Designing a Minibinder Against Restriction Endonuclease Subunit R

An exposed β-strand poses a chemical problem for a binder. Its backbone groups must trade hydrogen bonds with water for hydrogen bonds with a partner, while the surrounding nonpolar and charged side chains each need suitable neighbors. The target here, a bacterial restriction endonuclease subunit R or possibly one domain of it, presents such a strand among helices and loops. All structures and outcomes below come from a computer model's assessment of the interface, and none is measured.

Target sequence: MNLADILKDSNYKLSQFTAAEIEQLEQSITLKATKSGEVPYIVCLVRQKAIKLTPEEAIRQLYLQALNKRLHYPLSRIEVEYGVNFGREVKRADIVVMDKDRPNTVYMLVELKKPKLKDGKDQLRSYCNATGAPNY

Starting binder, 67 residues: QRLMEIKEIEVAPIPNRPDRAVAKLVISAPGDDDEDNYVPIYLYMSKEDAEKALKDREEAYKYLFKQ

Here is the predicted structure of the unmutated complex.
Amino acid sequence: MNLADILKDSNYKLSQFTAAEIEQLEQSITLKATKSGEVPYIVCLVRQKAIKLTPEEAIRQLYLQALNKRLHYPLSRIEVEYGVNFGREVKRADIVVMDKDRPNTVYMLVELKKPKLKDGKDQLRSYCNATGAPNY
Amino acid sequence: QRLMEIKEIEVAPIPNRPDRAVAKLVISAPGDDDEDNYVPIYLYMSKEDAEKALKDREEAYKYLFKQ
Repeated sequence: MNLADILKDSNYKLSQFTAAEIEQLEQSITLKATKSGEVPYIVCLVRQKAIKLTPEEAIRQLYLQALNKRLHYPLSRIEVEYGVNFGREVKRADIVVMDKDRPNTVYMLVELKKPKLKDGKDQLRSYCNATGAPNY
Repeated sequence: QRLMEIKEIEVAPIPNRPDRAVAKLVISAPGDDDEDNYVPIYLYMSKEDAEKALKDREEAYKYLFKQ
């Protein structure tokens, strides 16, 4: 089973990733037999446990791989579904990279967007408020 | 250097942190103009580094590989 089949009928695309990166992740896919057929699974690079490879998870794993292998961030600095304070609210960022010297401080946020990302100043200002935590 | 293409950079200050900023970088595969494939990333950096990245796209690329 390849990643293109997993993303079939989703709005996620593979164009952000190289063929080598796609093939590398595909080599880690396992199939779990169920009564309705085979379901793809992968060991999450960060969570270190088997997860069902939904379209969103496939894209997340590709980004985790790219952050680690292409951009050279160690997996120990990467978190997923990380809680970030928005003043009185906590929202979960899809992926964060923690600061090299300050392990409880966020350096980078990556959002796994659906196609047709709405990009506005309100979202940027929201992440500015999230970085108002004491360690910034 | 051709690992990704930065399509857009936007910078905003962090409240109560005048020396800090957040840079929003919209990235894609090199040469990919399909906005459905664009991904936002948000970098927390000094205001000085954010201003450099805004003025010179090469400085933004260098920042991504700095840590």

In the starting complex, the binder's third strand, including residues 39 to 44, pairs with the target strand running from Tyr107 to Glu111. The binder's first two strands face the target helix bearing Leu124 and Cys128, and both ends of its chain lie near target Leu71. Each variant is compared with the template, the best design so far. Swaps always refer to binder residues.

Variant 1. Tyr63Phe removes the hydroxyl from a residue in the binder's second helix that rests against target Tyr107 and hydrogen bonds to it through the backbone. The variant ranks level with the template and is set aside. Phe63 keeps the backbone bond but loses the packing, which suggests that neither the hydroxyl nor that packing contributes much here.

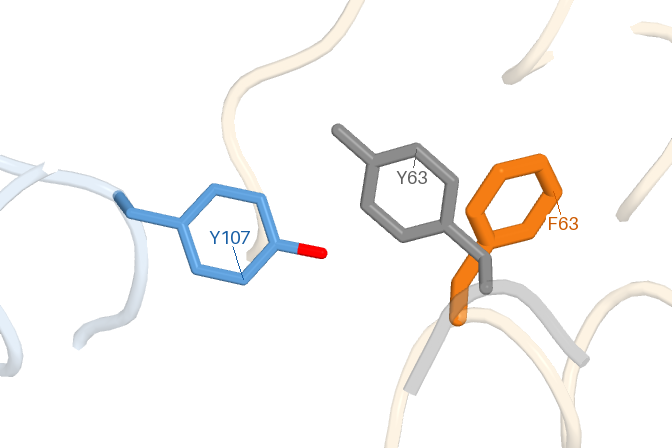
Tyr63Phe beside target Tyr107, with the old side chain in gray, the new one in orange and target residues in blue. Dashes in these pictures mark polar contacts in a single prediction; the description keeps to bonds found in a majority of the models.

Variant 2. Glu35Arg reverses the charge of a loop residue that has no consistent contact with the target. The prediction is essentially unchanged, and the template stays. Arg35 finds no lasting partner either, so its charge probably has little to act on.

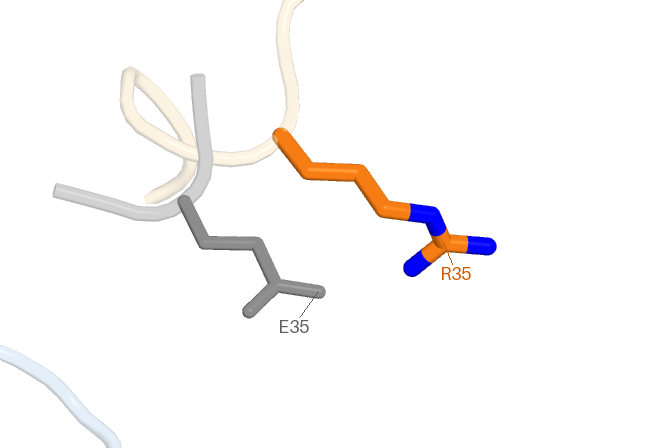
Glu35Arg, with no target residue close enough to draw.

Variant 3. Pro13Val replaces a loop proline that only grazes target Cys128. The two designs come out about even, and the swap is not kept. Val13 is just as peripheral, and a new contact between binder Val39 and target Gln16 brings no evident benefit. The loop appears not to need proline's rigidity at this position.

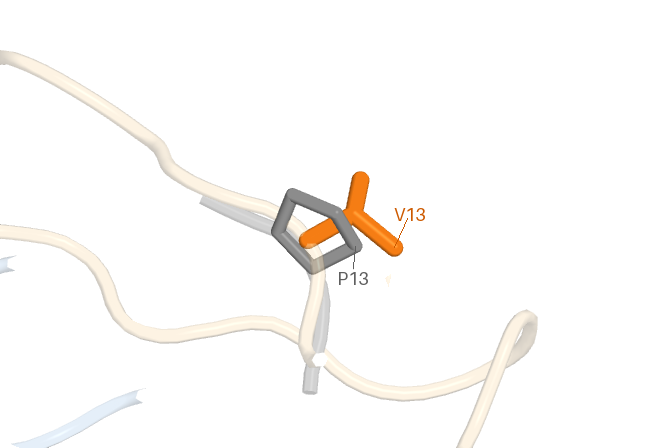
Pro13Val, with no target residue near enough to show.

Variant 4. Leu3Arg and Leu64Val are made together. Leu3 lies against target Arg70 and hydrogen bonds to it through the backbone, while Leu64, in the second helix, makes a backbone bond to target Tyr73. The pair comes out behind in the prediction. Val64 keeps its bond, but Arg3 has no stable contact, and binder Tyr44 loses its hydrogen bond to the backbone of target Tyr127. Repulsion between the arginines is plausible, although valine's poor fit to helices could also contribute.

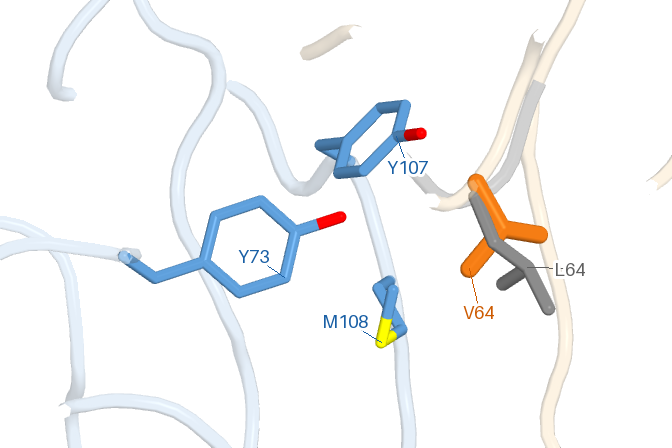
Leu64Val with target Tyr73, Tyr107 and Met108.

Variant 5. Lys24His and Ser28Ala both alter the second strand, where Lys24 leans on target Leu124 and Ser28 brushes target Gln16. This variant ranks far lower. The model cannot place it on the target with confidence, so there are no new contacts to interpret. Histidine may be a poor substitute for lysine's flexible hydrocarbon stem, but the two swaps cannot be separated.

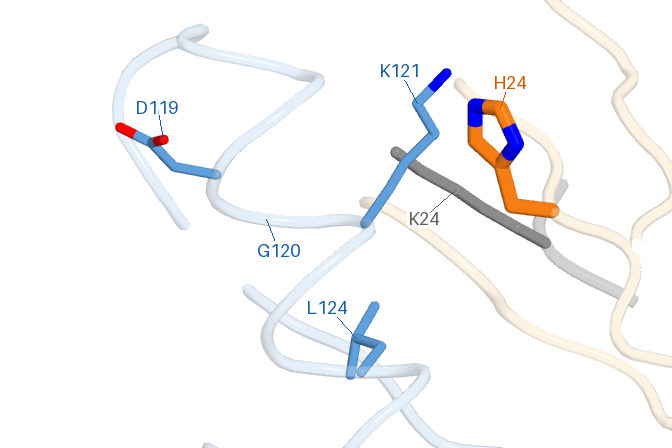
Lys24His with target Asp119, Gly120, Lys121 and Leu124.

Variant 6. Gln67Leu changes the binder's last residue, which hydrogen bonds to target Arg77 and Asp99 and lies against target Lys100 and Tyr107. The swap is computed to be unfavorable. Leu67 gives up those partners and settles against target His72 and Tyr73. A glutamine amide can both donate and accept hydrogen bonds, which probably suits this charged patch better than hydrocarbon does.

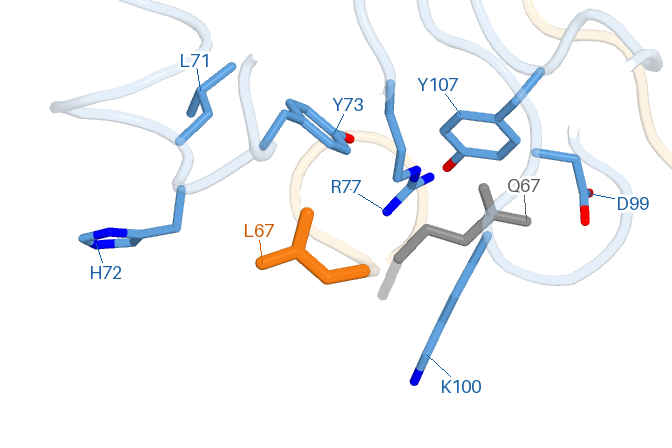
Gln67Leu among target Leu71, His72, Tyr73, Arg77, Asp99, Lys100 and Tyr107.

Variant 7. Val39Thr exchanges a methyl for a hydroxyl on the third strand, where valine touches target Tyr63. The variant comes out ahead in the prediction and becomes the template. Thr39 keeps the packing and adds hydrogen bonds to target Gln16 and Tyr63. Elsewhere, binder Tyr44 gains contact with target Ala133, and binder Tyr42 loses its bond to target Gln123. Threonine likely succeeds by preserving valine's branched, strand-favoring shape while satisfying polar neighbors.

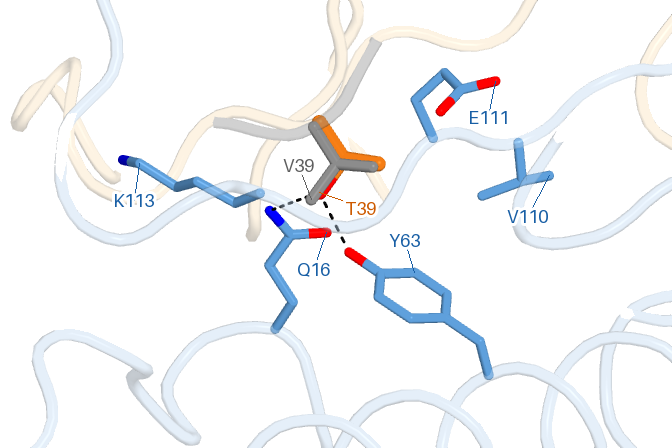
Val39Thr with target Gln16, Tyr63, Val110, Glu111 and Lys113.

Variant 8. Ala12Gly removes a first-strand methyl group that sits against target Leu124. The result ranks lower than the template. Gly12 only skims target Leu124 and Cys128, binder Pro15 leaves Cys128, and binder Gln67 loses its bond to target Asp99. Reduced packing and a looser strand may explain the setback on this template.

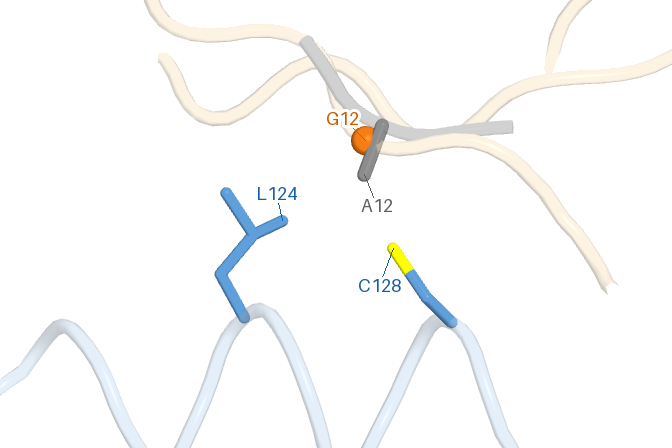
Ala12Gly facing target Leu124 and Cys128.

Variant 9. Pro15Val and Ala29Gln change two loops, in which Pro15 contacts target Cys128 and Ala29 contacts target Gln16. Together they are computed to be unfavorable. Val15 hardly reaches the target, while Gln29 bonds to the backbone of Gln16. Binder Asp36 gains a salt bridge to target Lys13, but binder Asp32 loses its bond to target Ser15 and binder Arg17 no longer packs against target Tyr136. The gains apparently fail to cover the losses, though neither swap can be blamed alone.

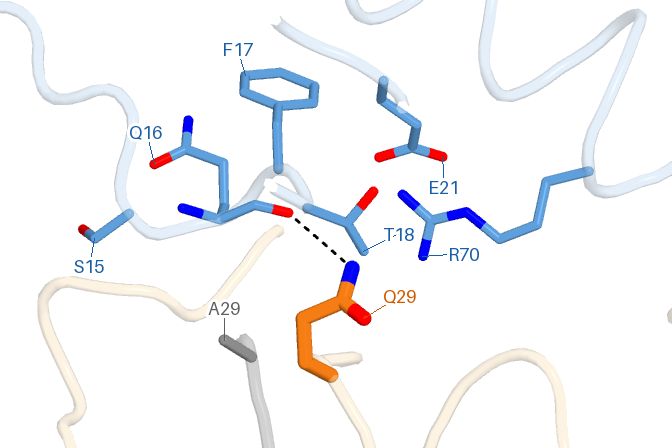
Ala29Gln with target Ser15, Gln16, Phe17, Thr18, Glu21 and Arg70.

Variant 10. Tyr42Ser shrinks a third-strand residue that pairs with the backbone of target Leu109 and lays its ring against target Leu109, Leu124 and Tyr127. The ranking hardly moves, and the template is retained. Ser42 preserves the backbone pairing, but the ring's contacts vanish, as does the packing of binder Glu10, Ala12 and Pro15 on the target helix. The contacts do not explain why so much loss costs so little.

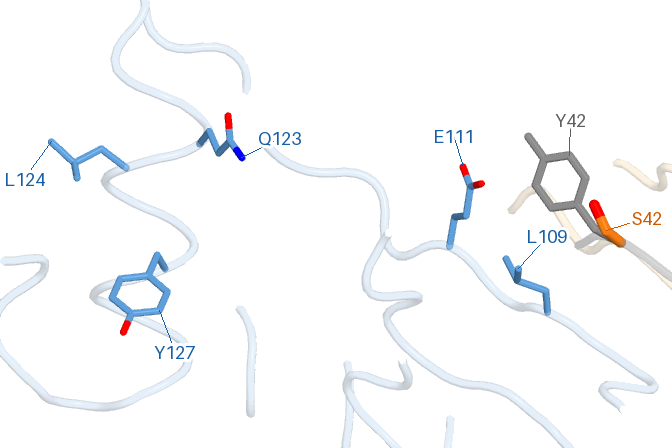
Tyr42Ser with target Leu109, Glu111, Gln123, Leu124 and Tyr127.

Variant 11. Glu10Tyr puts an aromatic ring on the first strand, where glutamate lies against target Leu124. The variant falls far behind in the prediction, and no reliable binding arrangement emerges. A ring might seem a natural partner for leucine, but this one may be too bulky or rigid for the space. Without a dependable structure, that remains a guess.

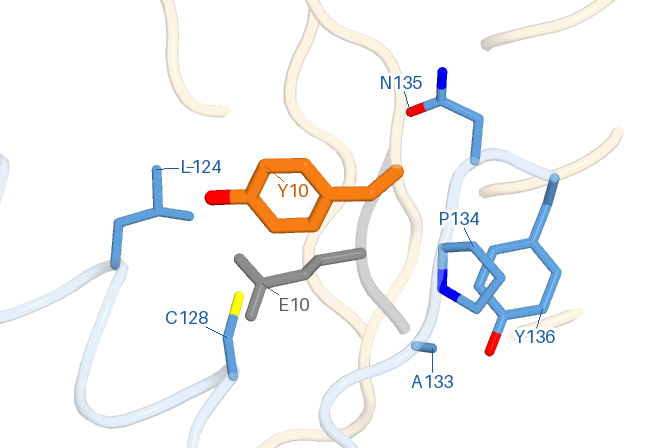
Glu10Tyr with target Leu124, Cys128, Ala133, Pro134, Asn135 and Tyr136.

Variant 12. Asp19Val makes a loop residue nonpolar at a position with no regular target contact. It ranks lower. Val19 also stays clear of the target, yet the binder docks differently. Aspartate often stabilizes turns, so an indirect effect on loop shape is possible, but direct contacts offer no explanation.

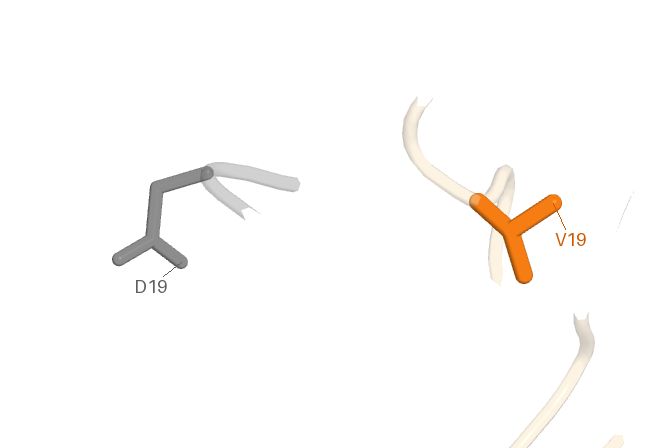
Asp19Val, with the template laid onto the variant's pose and no target residue close enough to draw.

Variant 13. Tyr42Leu substitutes an aliphatic side chain for the ring that contacts target Leu109, Leu124 and Tyr127. The template stays ahead in the prediction. Leu42 keeps the backbone pairing and touches Leu109 and Tyr127, but binder Pro40 loses its backbone bond to target Glu111, and binder Tyr44 loses contact with target Leu109 and Ala133. Since serine is tolerated here, smaller size alone is an unlikely cause. Leucine's branched shape may instead disturb its neighbors along the strand.

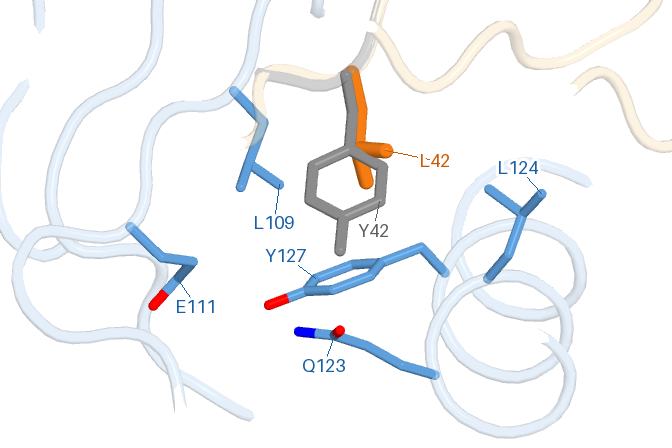
Tyr42Leu with target Leu109, Glu111, Gln123, Leu124 and Tyr127.

Variant 14. Ile41Met replaces a branched third-strand residue, in contact with target Val110, with a longer and more flexible one. The swap is computed to be strongly unfavorable. Met41 still touches Val110, but the distant binder Gln67 loses its hydrogen bonds to target Arg77 and Asp99. Isoleucine may brace the strand and hold the binder in position, although local contacts do not account for the size of the drop.

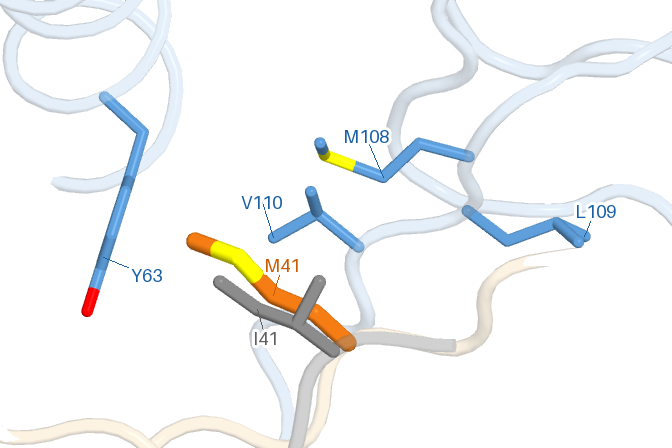
Ile41Met with target Tyr63, Met108, Leu109 and Val110.

Variant 15. Leu3Asp introduces a negative charge where leucine lies along target Arg70. The variant ranks lower. Asp3 keeps that contact and makes a backbone hydrogen bond to Arg70, but forms no salt bridge, and binder Gln67 loses hydrogen bonds to target Arg77, Asp99 and Lys100. Both variants with a charge at position 3 fall behind, consistent with a preference for nonpolar packing against the arginine's stem.

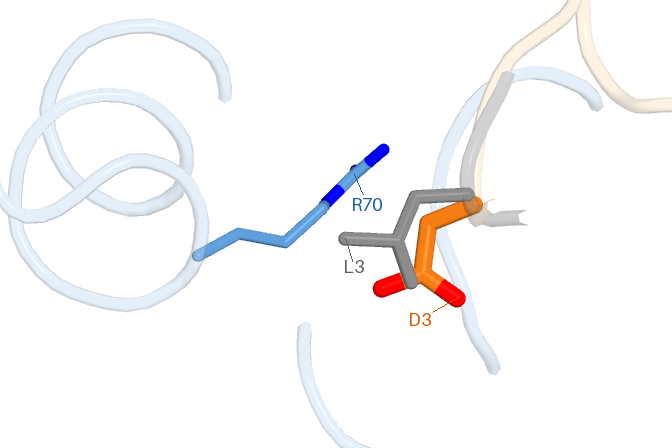
Leu3Asp beside target Arg70.

Variant 16. Leu43Lys and Tyr44Val alter adjacent third-strand residues. Leu43 covers target Tyr107 and Met108. Tyr44 pairs with the backbone of Tyr107, bonds to the backbone of target Tyr127, and contacts target Val106, Leu109, Tyr127, Ala133 and Pro134. The variant comes out far behind, with no trustworthy placement on the target. Either a charge in a nonpolar patch or the loss of a well-connected ring could be responsible.

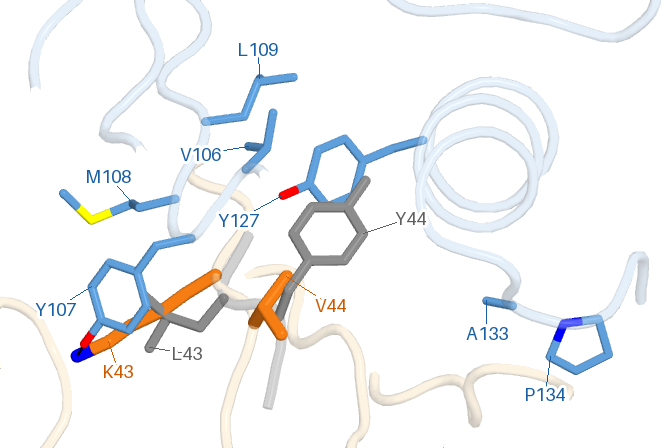
Leu43Lys and Tyr44Val with target Val106, Tyr107, Met108, Leu109, Tyr127, Ala133 and Pro134.

Variant 17. Pro40Tyr replaces a third-strand proline whose backbone hydrogen bonds to that of target Glu111. The variant ranks far higher and becomes the template. Tyr40 keeps the bond and extends its ring onto target Lys113, Lys114 and Pro115. Binder Glu35 gains a salt bridge to Lys114, and binder Leu3 and Ala29 reach target Thr18 and Ser15, though binder Asn37 loses its bond to Ser15. Aromatic rings pack well against lysine stems and proline, and removing the binder's proline probably also allows a more regular strand.

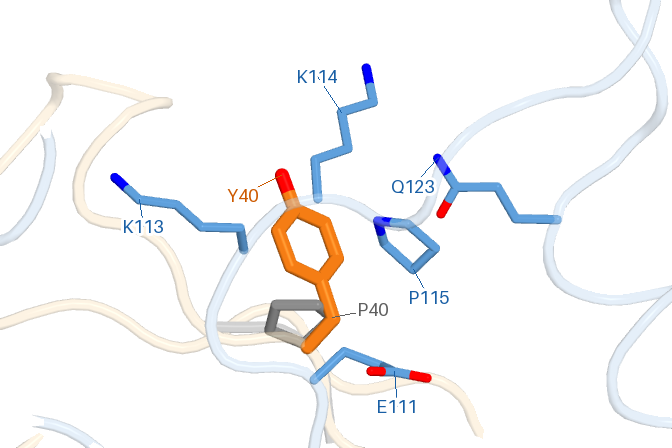
Pro40Tyr with target Glu111, Lys113, Lys114, Pro115 and Gln123.

Variant 18. Ala12Gly and Tyr63Phe are combined on the new template, where Ala12 touches target Leu124 and binder Tyr63 rests on target Tyr107. The pair is computed to be favorable and is carried forward. Gly12 has only glancing contacts, and Phe63 trades packing for a backbone bond to Tyr107. Binder Ile27 and Phe65 gain backbone bonds to target Gln16 and Tyr73, and binder Tyr42 meets target Gln123. On earlier templates the glycine alone was unfavorable and the phenylalanine neutral, so the gain may depend on their combination or on the swaps adopted since.

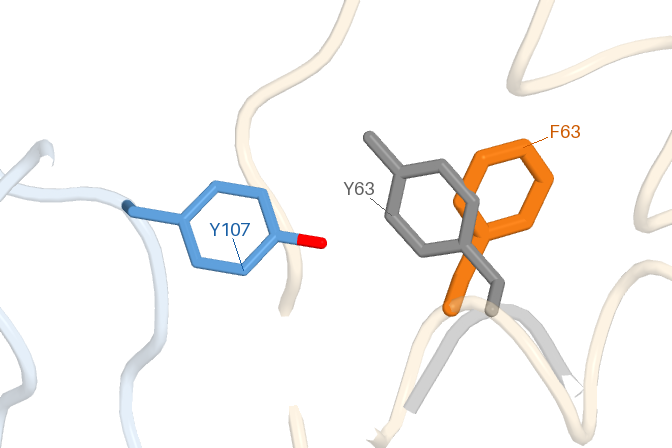
Tyr63Phe beside target Tyr107.

Variant 19. Leu64Phe enlarges a second-helix residue whose backbone bonds to target Tyr73. It comes out behind in the prediction. Phe64 keeps the bond and adds packing on target Leu71 and Met108, but binder Met4 loses Leu71, and the backbone bonds from binder Ile27 and Phe65 disappear. The ring seems to gain its contacts by displacing others.

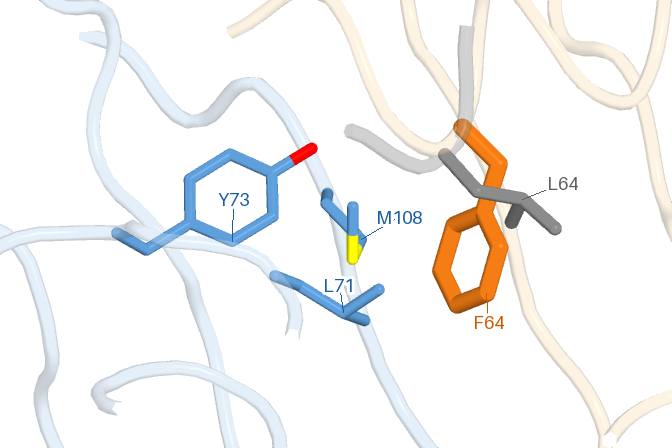
Leu64Phe with target Leu71, Tyr73 and Met108.

The best design is variant 18, which carries Ala12Gly, Val39Thr, Pro40Tyr and Tyr63Phe. It ranks far higher than the start, and its interface is predicted with confidence.

Final sequence: QRLMEIKEIEVGPIPNRPDRAVAKLVISAPGDDDEDNYTYIYLYMSKEDAEKALKDREEAYKFLFKQ

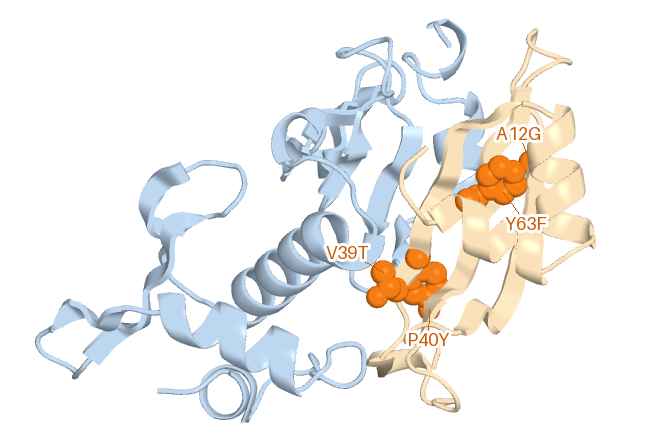
The final complex, with the target in pale blue, the binder in pale orange and side chains that differ from the start as orange spheres.

Against this target, the predictions favor a binder strand paired with target Tyr107, Leu109 and Glu111 through positions 44, 42 and 40. Position 39 benefits from a small, branched hydroxyl side chain that reaches target Gln16 and Tyr63, and position 40 from an aromatic ring against target Lys113 and Lys114. Position 41 prefers isoleucine to methionine. Nonpolar Leu43 and aromatic Tyr44 are best retained, though they were tested only together, while position 42 accepts tyrosine or serine better than leucine.

Around that strand, the predictions favor leucine at position 3 against target Arg70, a polar glutamine at 67 near target Arg77, and the existing flexible side chains at 10 and 24 over target Leu124, though the evidence for 24 comes from a double swap. Gly12 and Phe63 are supported only as a pair in the final background. They argue against aromatic bulk at 10 or 64, charge at 3, and valine in place of the loop aspartate at 19. Added contacts are expected to help most when they leave the strand pairing and the surrounding hydrogen bonds largely intact.